# Nanobody mutations at the surface of a FeoA-like domain

## The covered surface

The binder covered a patch of β-strands and adjoining loops, where aliphatic side chains lay among glutamines, serines and accessible backbone. This surface belonged to the ferrous iron transporter FeoA-like domain-containing protein from Clostridia, and the binder was a nanobody (VHH).

Target sequence: MSHVFSLAKLKIGQIGEIVELKENGKTTIMSEKLGIAKGMSVIVLQQAVDWLVQIGSSQITLSKEMLNNIQVKEANI

Starting nanobody: QVQLQESGGGLVQAGGSLRLSCAASGSISSNYTWTWYRQAPGKQREWVATMLATGRTYYASSVEGRFTLSRDNAKNTVYLQMNSLKPEDTAVYYCNLLQDNVHYWGQGTQVTVSS

Predicted complex (target, then binder):
Amino acid sequence: MSHVFSLAKLKIGQIGEIVELKENGKTTIMSEKLGIAKGMSVIVLQQAVDWLVQIGSSQITLSKEMLNNIQVKEANI
Amino acid sequence: QVQLQESGGGLVQAGGSLRLSCAASGSISSNYTWTWYRQAPGKQREWVATMLATGRTYYASSVEGRFTLSRDNAKNTVYLQMNSLKPEDTAVYYCNLLQDNVHYWGQGTQVTVSS
Repeated sequence: MSHVFSLAKLKIGQIGEIVELKENGKTTIMSEKLGIAKGMSVIVLQQAVDWLVQIGSSQITLSKEMLNNIQVKEANI
Repeated sequence: QVQLQESGGGLVQAGGSLRLSCAASGSISSNYTWTWYRQAPGKQREWVATMLATGRTYYASSVEGRFTLSRDNAKNTVYLQMNSLKPEDTAVYYCNLLQDNVHYWGQGTQVTVSS
């Protein structure tokens, strides 16, 4: 089984899959406004102060706090 | 279903150029993402470059300025122009198409850069 870890630990080049969004007001906003949900593919494109990530078909800039609210597993592909 | 076929790999001397192609068969959605990865023997797969459906591109720092993505939408094909090649660019190059939350992979094309 793949280990679950914070999106903040996903390396550039790894393909991740969202397995959990920590429940709070910020994850509700992510789901409703940004379309971020369990089962979506994630790729890290840039690791600046805020990270640029591809989630599903969308590109989203996430703060470190937001990265830690998203739990992923490494995709076996 | 989508099938991808890479081509354009080969043996080239350092400083040379190659152009890789990745052609998709089947249906491509409007919300796709093309990505090139590479993998050298004994190493983990490395991200090289990504092109969004909008045409916007992103590159790994190791290749920025030397590699350029382009596409031909009529042929459902993405290209990777590789200039100023170095021995450390030697790898099998894979294209990946992400659409509808599914990753499709080609079988890879070998690039070998001799010193």

Residues are numbered sequentially along each chain, not by an antibody scheme. All structures and binding effects were computed rather than measured, and could be mistaken. Each candidate was made from, and compared with, the working design, meaning the best one up to that point. Mutations always refer to the binder.

## The CDR3 and CDR2 sides of the interface

For the Asn101 to Ser candidate, predicted binding deteriorated sharply. In CDR3, Asn101 had hydrogen-bonded to the backbone of target Gly39 and Ser41 and rested against Met40. Serine is polar but shorter, and may have been unable to reach that backbone. The mutant could not be placed reliably on the target.

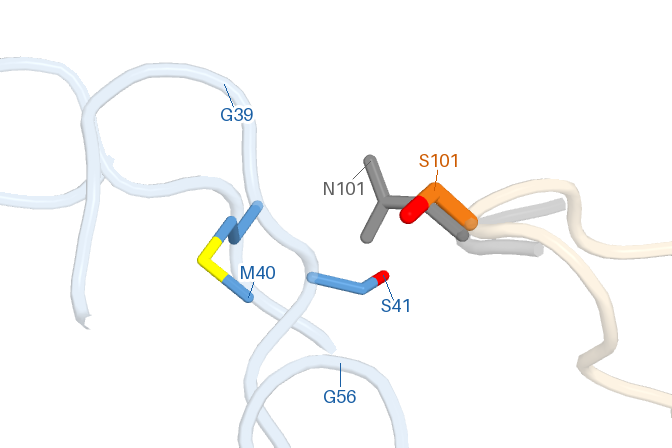
Asn101 to Ser near target Gly39, Met40 and Ser41, with the old side chain in gray, the new one in orange and target residues in blue. Here and below, any dashes link polar atoms that lie close in one sampled model; some don't hold up in repeat predictions, and the text doesn't count them.

With Tyr58 to Pro and Leu98 to Gln, the binder was predicted to bind much worse. Tyr58 in CDR2 had lain against target Leu45, Leu52 and Gln59, while Leu98 in CDR3 only grazed Ser41, Gln54 and Gly56. No dependable complex emerged. Proline removes the aromatic surface and constrains the backbone, but its effect was not separated from that of the glutamine.

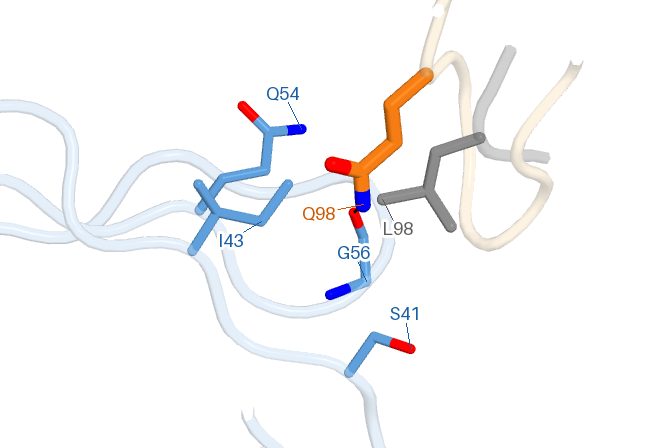
Leu98 to Gln beside target Ser41, Ile43, Gln54 and Gly56.

If Asn101 to His and His103 to Phe were made, binding was expected to be compromised. His103 had touched target Ile15, Ile43 and Ile77 while hydrogen-bonding to Ser41. Phenylalanine keeps a ring but cannot form that bond, and histidine at 101 would alter the geometry of the backbone bonds. Either could have contributed, and the binding mode was uncertain.

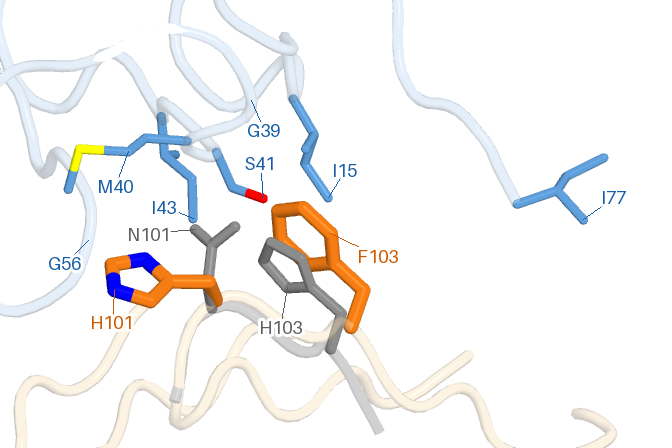
Asn101 to His and His103 to Phe among target Ile15, Met40, Ser41 and Ile77.

When the binder acquired Leu52 to Ala, the modelled complex became more stable. The CDR2 leucine had leaned on target Gln59, which alanine scarcely reached, while binder Thr33 gained close contact with target Gln54. The smaller side chain may have let neighbouring CDR1 settle against the strand. This candidate became the working design.

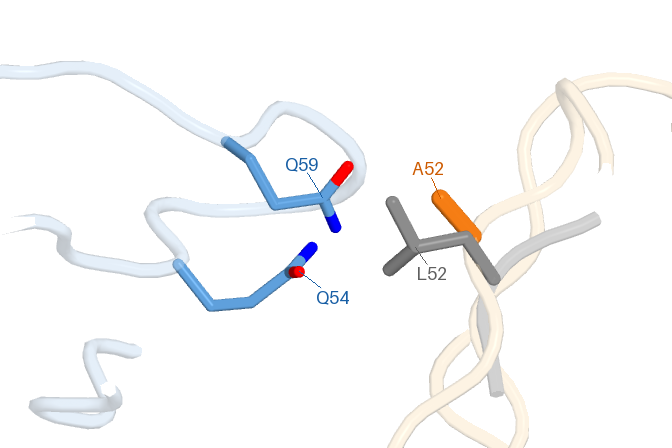
Leu52 to Ala next to target Gln54 and Gln59.

## CDR1 and the region around target Gln54

For the candidate combining Thr33 to Ile and Ala52 to Gly, predicted binding fell steeply. Thr33 had both touched and hydrogen-bonded to target Gln54, whereas Ala52 only brushed Gln59. Isoleucine lacks the hydroxyl and glycine may have loosened CDR2, but without a trustworthy model of the complex neither explanation could be confirmed.

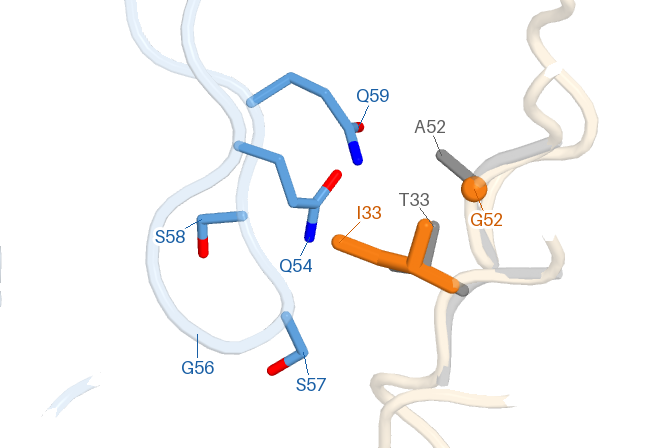
Thr33 to Ile and Ala52 to Gly, overlaid on the earlier pose, near target Gln54 and Gln59.

With Tyr32 to Gly and Tyr58 to Gly, the binder was expected to bind less well. Tyr32 had been marginal, just reaching target Ser57, but Tyr58 had covered target Leu45, Leu52 and Gln59. Losing that cover and adding backbone flexibility were plausible causes, although the candidate's position on the target was unresolved.

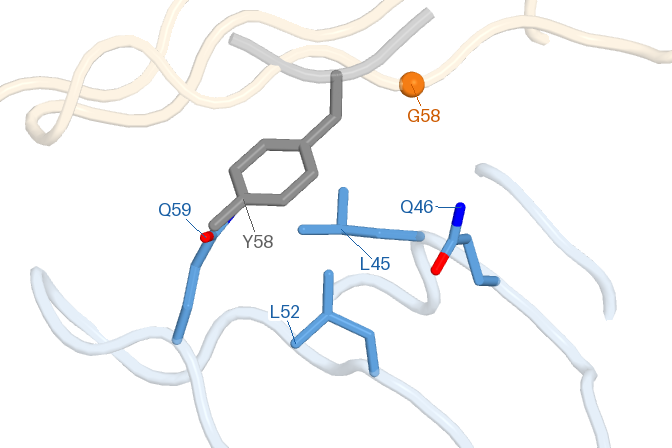
Tyr58 to Gly opposite target Leu45, Gln46, Leu52 and Gln59.

Introducing Thr33 to His and Asn101 to Val severely compromised predicted binding. Histidine put a bulky ring where threonine had bonded to target Gln54, and valine has no side-chain group able to bond to the backbone of target Gly39 and Ser41. Separate polar anchors were thus altered at once, and no convincing bound arrangement was found.

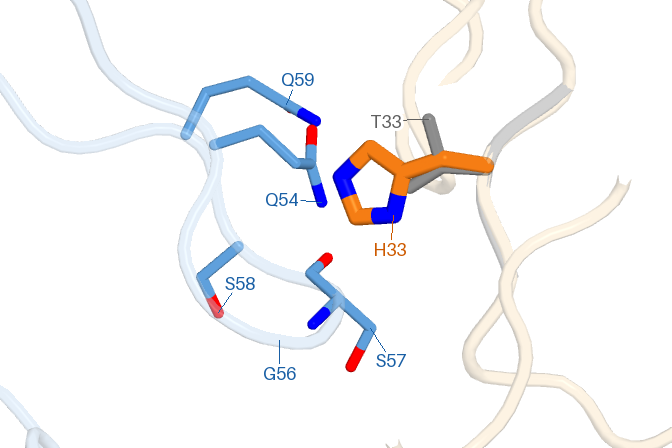
Thr33 to His, superimposed on the earlier pose, near target Gln54, Ser57 and Gln59.

## The patch around target Ile43 and Leu45

Given Thr50 to Tyr, the complex was predicted to be far less stable. In the working design, which carried Ala52, this CDR2 threonine had made only glancing contact with target Leu45 and Gln54. The much larger tyrosine yielded no reliable placement, so the contacts offered no explanation.

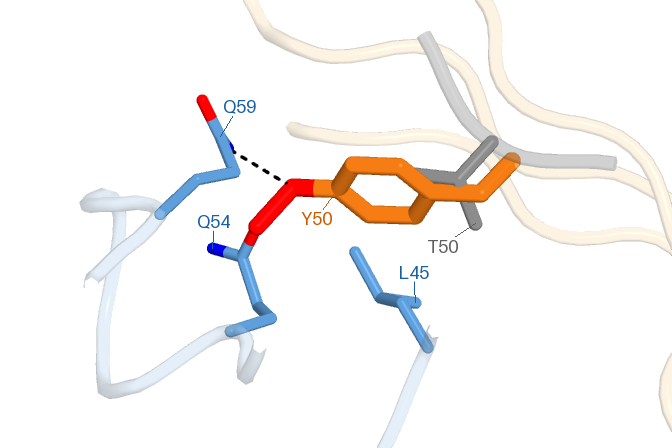
Thr50 to Tyr near target Leu45, Gln54 and Gln59.

For the candidate pairing Thr50 to Tyr with Ala52 to Leu, predicted binding improved. Unlike the threonine, Tyr50 lay against target Ile12, Ile43 and Leu45 and hydrogen-bonded to the backbone of Gly13 and Val44, using both its nonpolar and polar character. The restored leucine met target Leu45 and Gln59.

Nearby contacts shifted too. Binder Thr33 now pressed on target Ile43 rather than Gln54, binder Trp47 and Tyr58 left target Leu45, Tyr58 reached Gln46, and Tyr32 formed a backbone hydrogen bond with target Gln59. Because this candidate differed from the preceding one only at position 52, the benefit of tyrosine depended on that neighbour, perhaps because leucine supported the rearranged fit. Both mutations entered the working design.

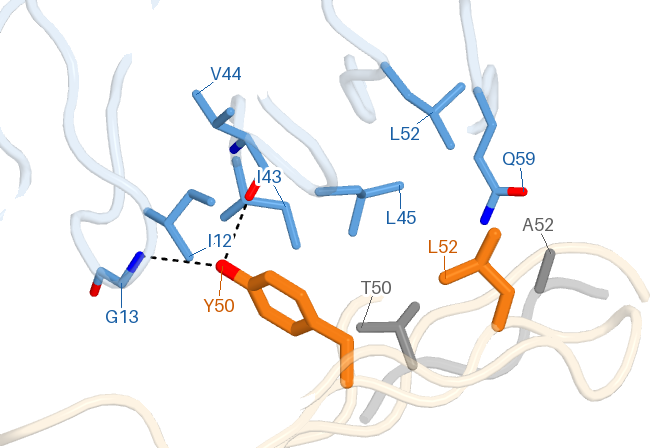
Thr50 to Tyr and Ala52 to Leu against target Ile12, Gly13, Ile43, Leu45 and Gln59.

With Asn31 to Gly and Leu98 to Asp, the binder was predicted to bind far more weakly. Asn31 had only skimmed target Gln54 and Ser57, but Leu98 now sat against Ile43 and Gln54. A carboxylate would be costly to bury there, although the glycine might also have mattered and the complex could not be modelled with confidence.

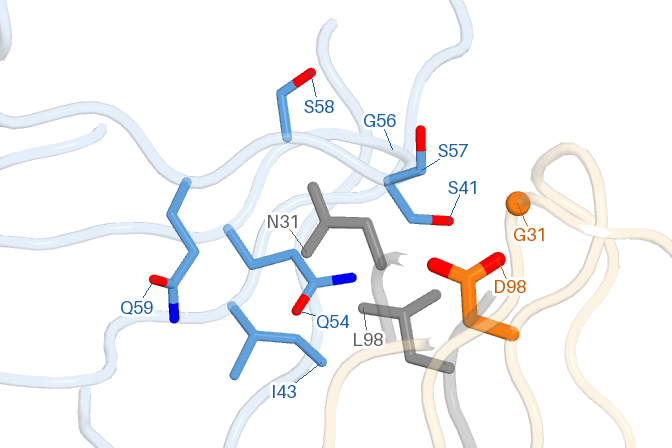
Asn31 to Gly and Leu98 to Asp near target Ile43, Gln54 and Ser57.

If Tyr32 to Ala and Tyr58 to Glu were made, binding was expected to suffer. Ala32 kept no persistent contact in place of the backbone bond to target Gln59. Where Tyr58 had rested on target Gln46, glutamate only approached Leu45 and Gln46. Binder Tyr50 gained a bond to the target Leu45 backbone but lost Ile12 and Ile43, and binder Thr33 also left Ile43. Together, the mutations appeared to loosen the central hydrophobic contact.

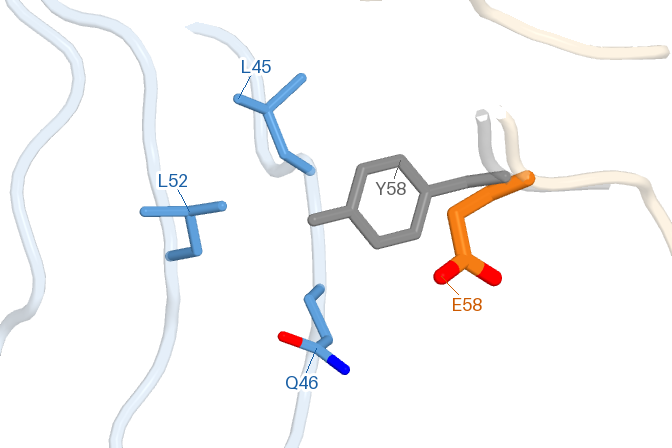
Tyr58 to Glu beside target Leu45, Gln46 and Leu52.

## CDR3 and the target Ile15 side

Once the binder carried Leu98 to Ile, the computed complex was much less stable. Leucine had fitted against target Ile43 and Gln54, whereas isoleucine made only faint contact with Ile15, Ser41 and Ile43. Binder Tyr32, Thr33 and Arg45 lost interactions with target Gln59, Ile43 and Ile77, respectively. New contacts from binder Asn31, Tyr37 and Tyr58 did not compensate. Since the two side chains are isomers, shape was the likely issue, with branching nearer the backbone shifting the fit.

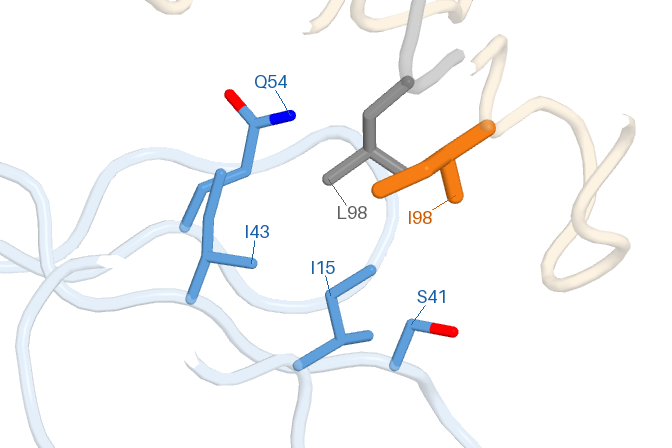
Leu98 to Ile near target Ile15, Ser41, Ile43 and Gln54.

For the His103 to Glu candidate, predicted binding declined greatly. Histidine had lain against target Ile15 and Ile77 while hydrogen-bonding to Ser41. Glutamate can accept hydrogen bonds, but it offers no ring and would bring a charge close to the isoleucines. That mismatch may explain why no credible complex was obtained.

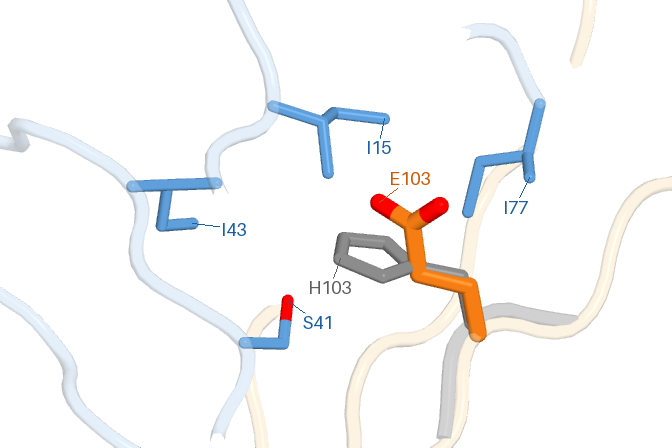
His103 to Glu, placed on the earlier pose, among target Ile15, Ser41, Ile43 and Ile77.

## Across the strand face, from target Ser41 to Gln46

With Thr33 to Leu and Tyr58 to Trp, the binder was predicted to bind much better. Thr33 had touched target Ile43 and hydrogen-bonded to Gln54 and Gln59. Leucine gave up those bonds and spanned Ile43 and Leu45. Tryptophan extended the tyrosine's contact with target Gln46 to include Leu45 and Leu52, and added a hydrogen bond to Gln46, as did binder Arg56.

Binder Tyr32 lost its bond to target Gln59, and Tyr50 lost target Ile12 and its bond to Val44. Broader nonpolar coverage and the new bonds to Gln46 apparently outweighed these losses, though neither mutation could be credited alone. Both were carried forward.

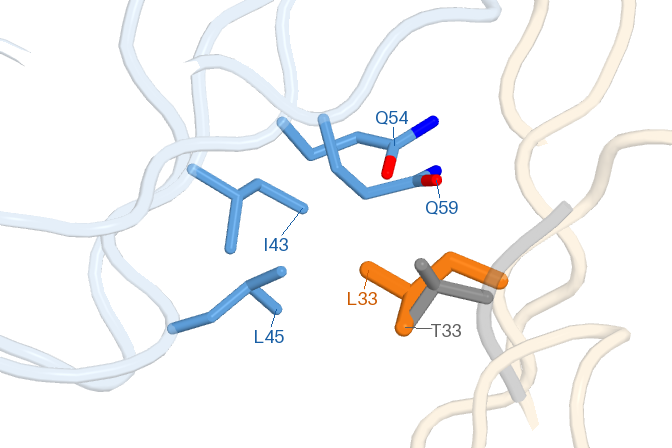
Thr33 to Leu near target Ile43, Leu45, Gln54 and Gln59.

Making Tyr50 to Arg together with Leu98 to Ile badly impaired predicted binding. Tyr50 had covered target Ile43 and Leu45 and bonded to the Gly13 backbone, and arginine would introduce a charge onto this greasy patch. Leu98 by now touched the target only lightly, but isoleucine there had been unfavourable on its own, so arginine could not be singled out. The bound orientation remained undetermined.

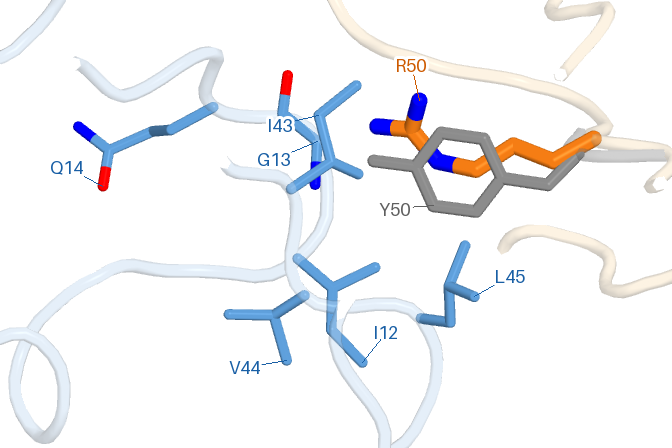
Tyr50 to Arg, overlaid on the earlier pose, near target Gly13, Ile43 and Leu45.

Assuming the binder acquired Asn101 to Ser and His103 to Tyr, the complex was expected to be far less stable. Asn101 had contacted target Met40 and bonded to the Ser41 backbone, while His103 bonded to Ser41 beside Ile15 and Ile77. Both replacements can form hydrogen bonds, but serine is shorter and tyrosine longer, so their reach may have been unsuitable. As with Ser101 alone, no clear binding mode resulted.

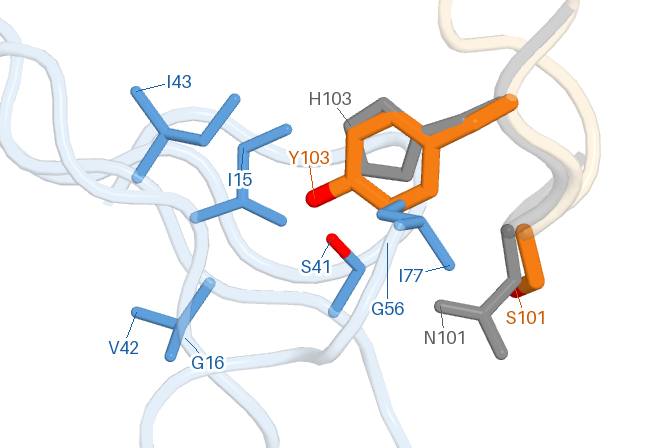
Asn101 to Ser and His103 to Tyr, superimposed on the earlier pose, near target Ile15, Ser41 and Ile77.

For the candidate with Tyr50 to Thr and Trp58 to Phe, predicted binding dropped markedly. Threonine retained target Leu45 but lost Ile43 and the Gly13 backbone bond. Phenylalanine preserved the contacts with target Leu45, Gln46 and Leu52 but, lacking the indole NH, could not bond to Gln46. Binder Arg56 also released Gln46, and binder Leu33 moved from Ile43 and Leu45 to Gln54. New bonds from binder Tyr37 and Asn101 to the target backbone were evidently insufficient.

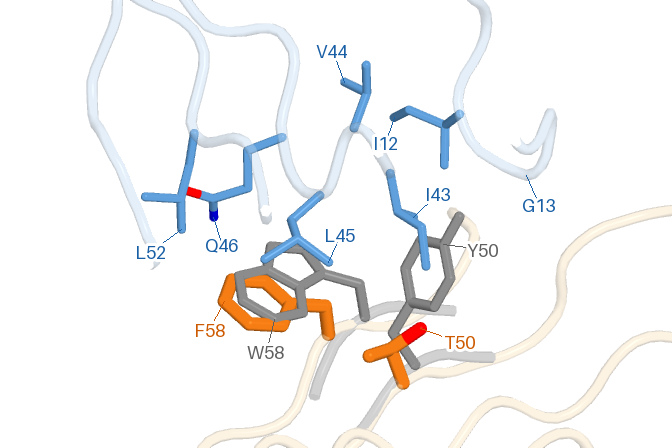
Tyr50 to Thr and Trp58 to Phe opposite target Gly13, Ile43, Leu45, Gln46 and Leu52.

With Tyr50 to Leu and Leu98 to Lys, the binder was predicted to bind considerably worse. Leucine might still have covered target Ile43 and Leu45, but it has no hydroxyl to offer the Gly13 backbone. Lysine added a charge where Leu98 had skirted target Ser41, Ile43, Gln54 and Gly56. No well-defined complex was available to distinguish these effects.

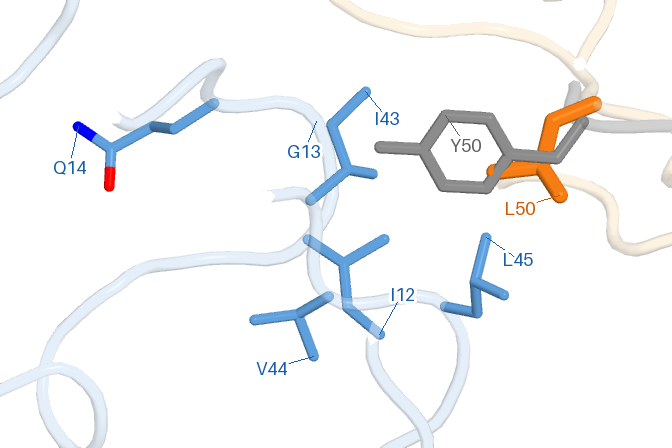
Tyr50 to Leu, placed on the earlier pose, near target Gly13, Ile43 and Leu45.

## The interface as a whole

The best design overall carried Thr33 to Leu, Thr50 to Tyr and Tyr58 to Trp, with position 52 back at leucine. Its interface was modelled with confidence, and it was predicted to bind far better than the starting nanobody.

Final sequence: QVQLQESGGGLVQAGGSLRLSCAASGSISSNYLWTWYRQAPGKQREWVAYMLATGRTWYASSVEGRFTLSRDNAKNTVYLQMNSLKPEDTAVYYCNLLQDNVHYWGQGTQVTVSS

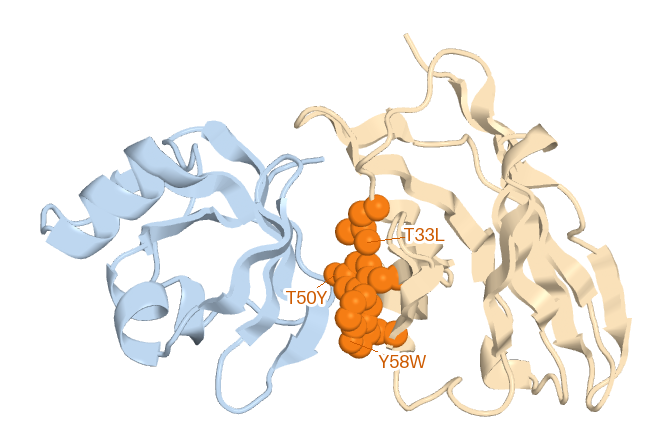
The final complex, with the target in pale blue, the binder in pale orange and side chains differing from the start as orange spheres.

The predictions favoured nonpolar coverage of target Ile43 and Leu45, bordered by well-placed hydrogen bonds. Binder Leu33, Tyr50 and Leu52 supplied that coverage, with Tyr50 also bonding to the target Gly13 backbone and benefiting only when leucine occupied position 52. Position 58 suited a large aromatic able to donate a hydrogen bond to target Gln46, alongside binder Arg56.

In CDR3, the predictions favoured retaining leucine at 98, asparagine at 101 for the target Ser41 backbone, and histidine at 103 for both Ser41 and the nearby isoleucines. Framework Tyr37, Arg45, Trp47 and Trp105 completed the contact around target Ile12, Gly13, Ile15 and Ile77, but were never varied.

The predictions argued against charges beside the target's aliphatic residues, small side chains at 58, and pairing Tyr50 with Ala52, although several of these lessons rested on combined mutations. Even conservative exchanges, such as isoleucine at 98 or serine at 101, were best avoided, which suggested that this surface required the right shape and reach as well as the right polarity.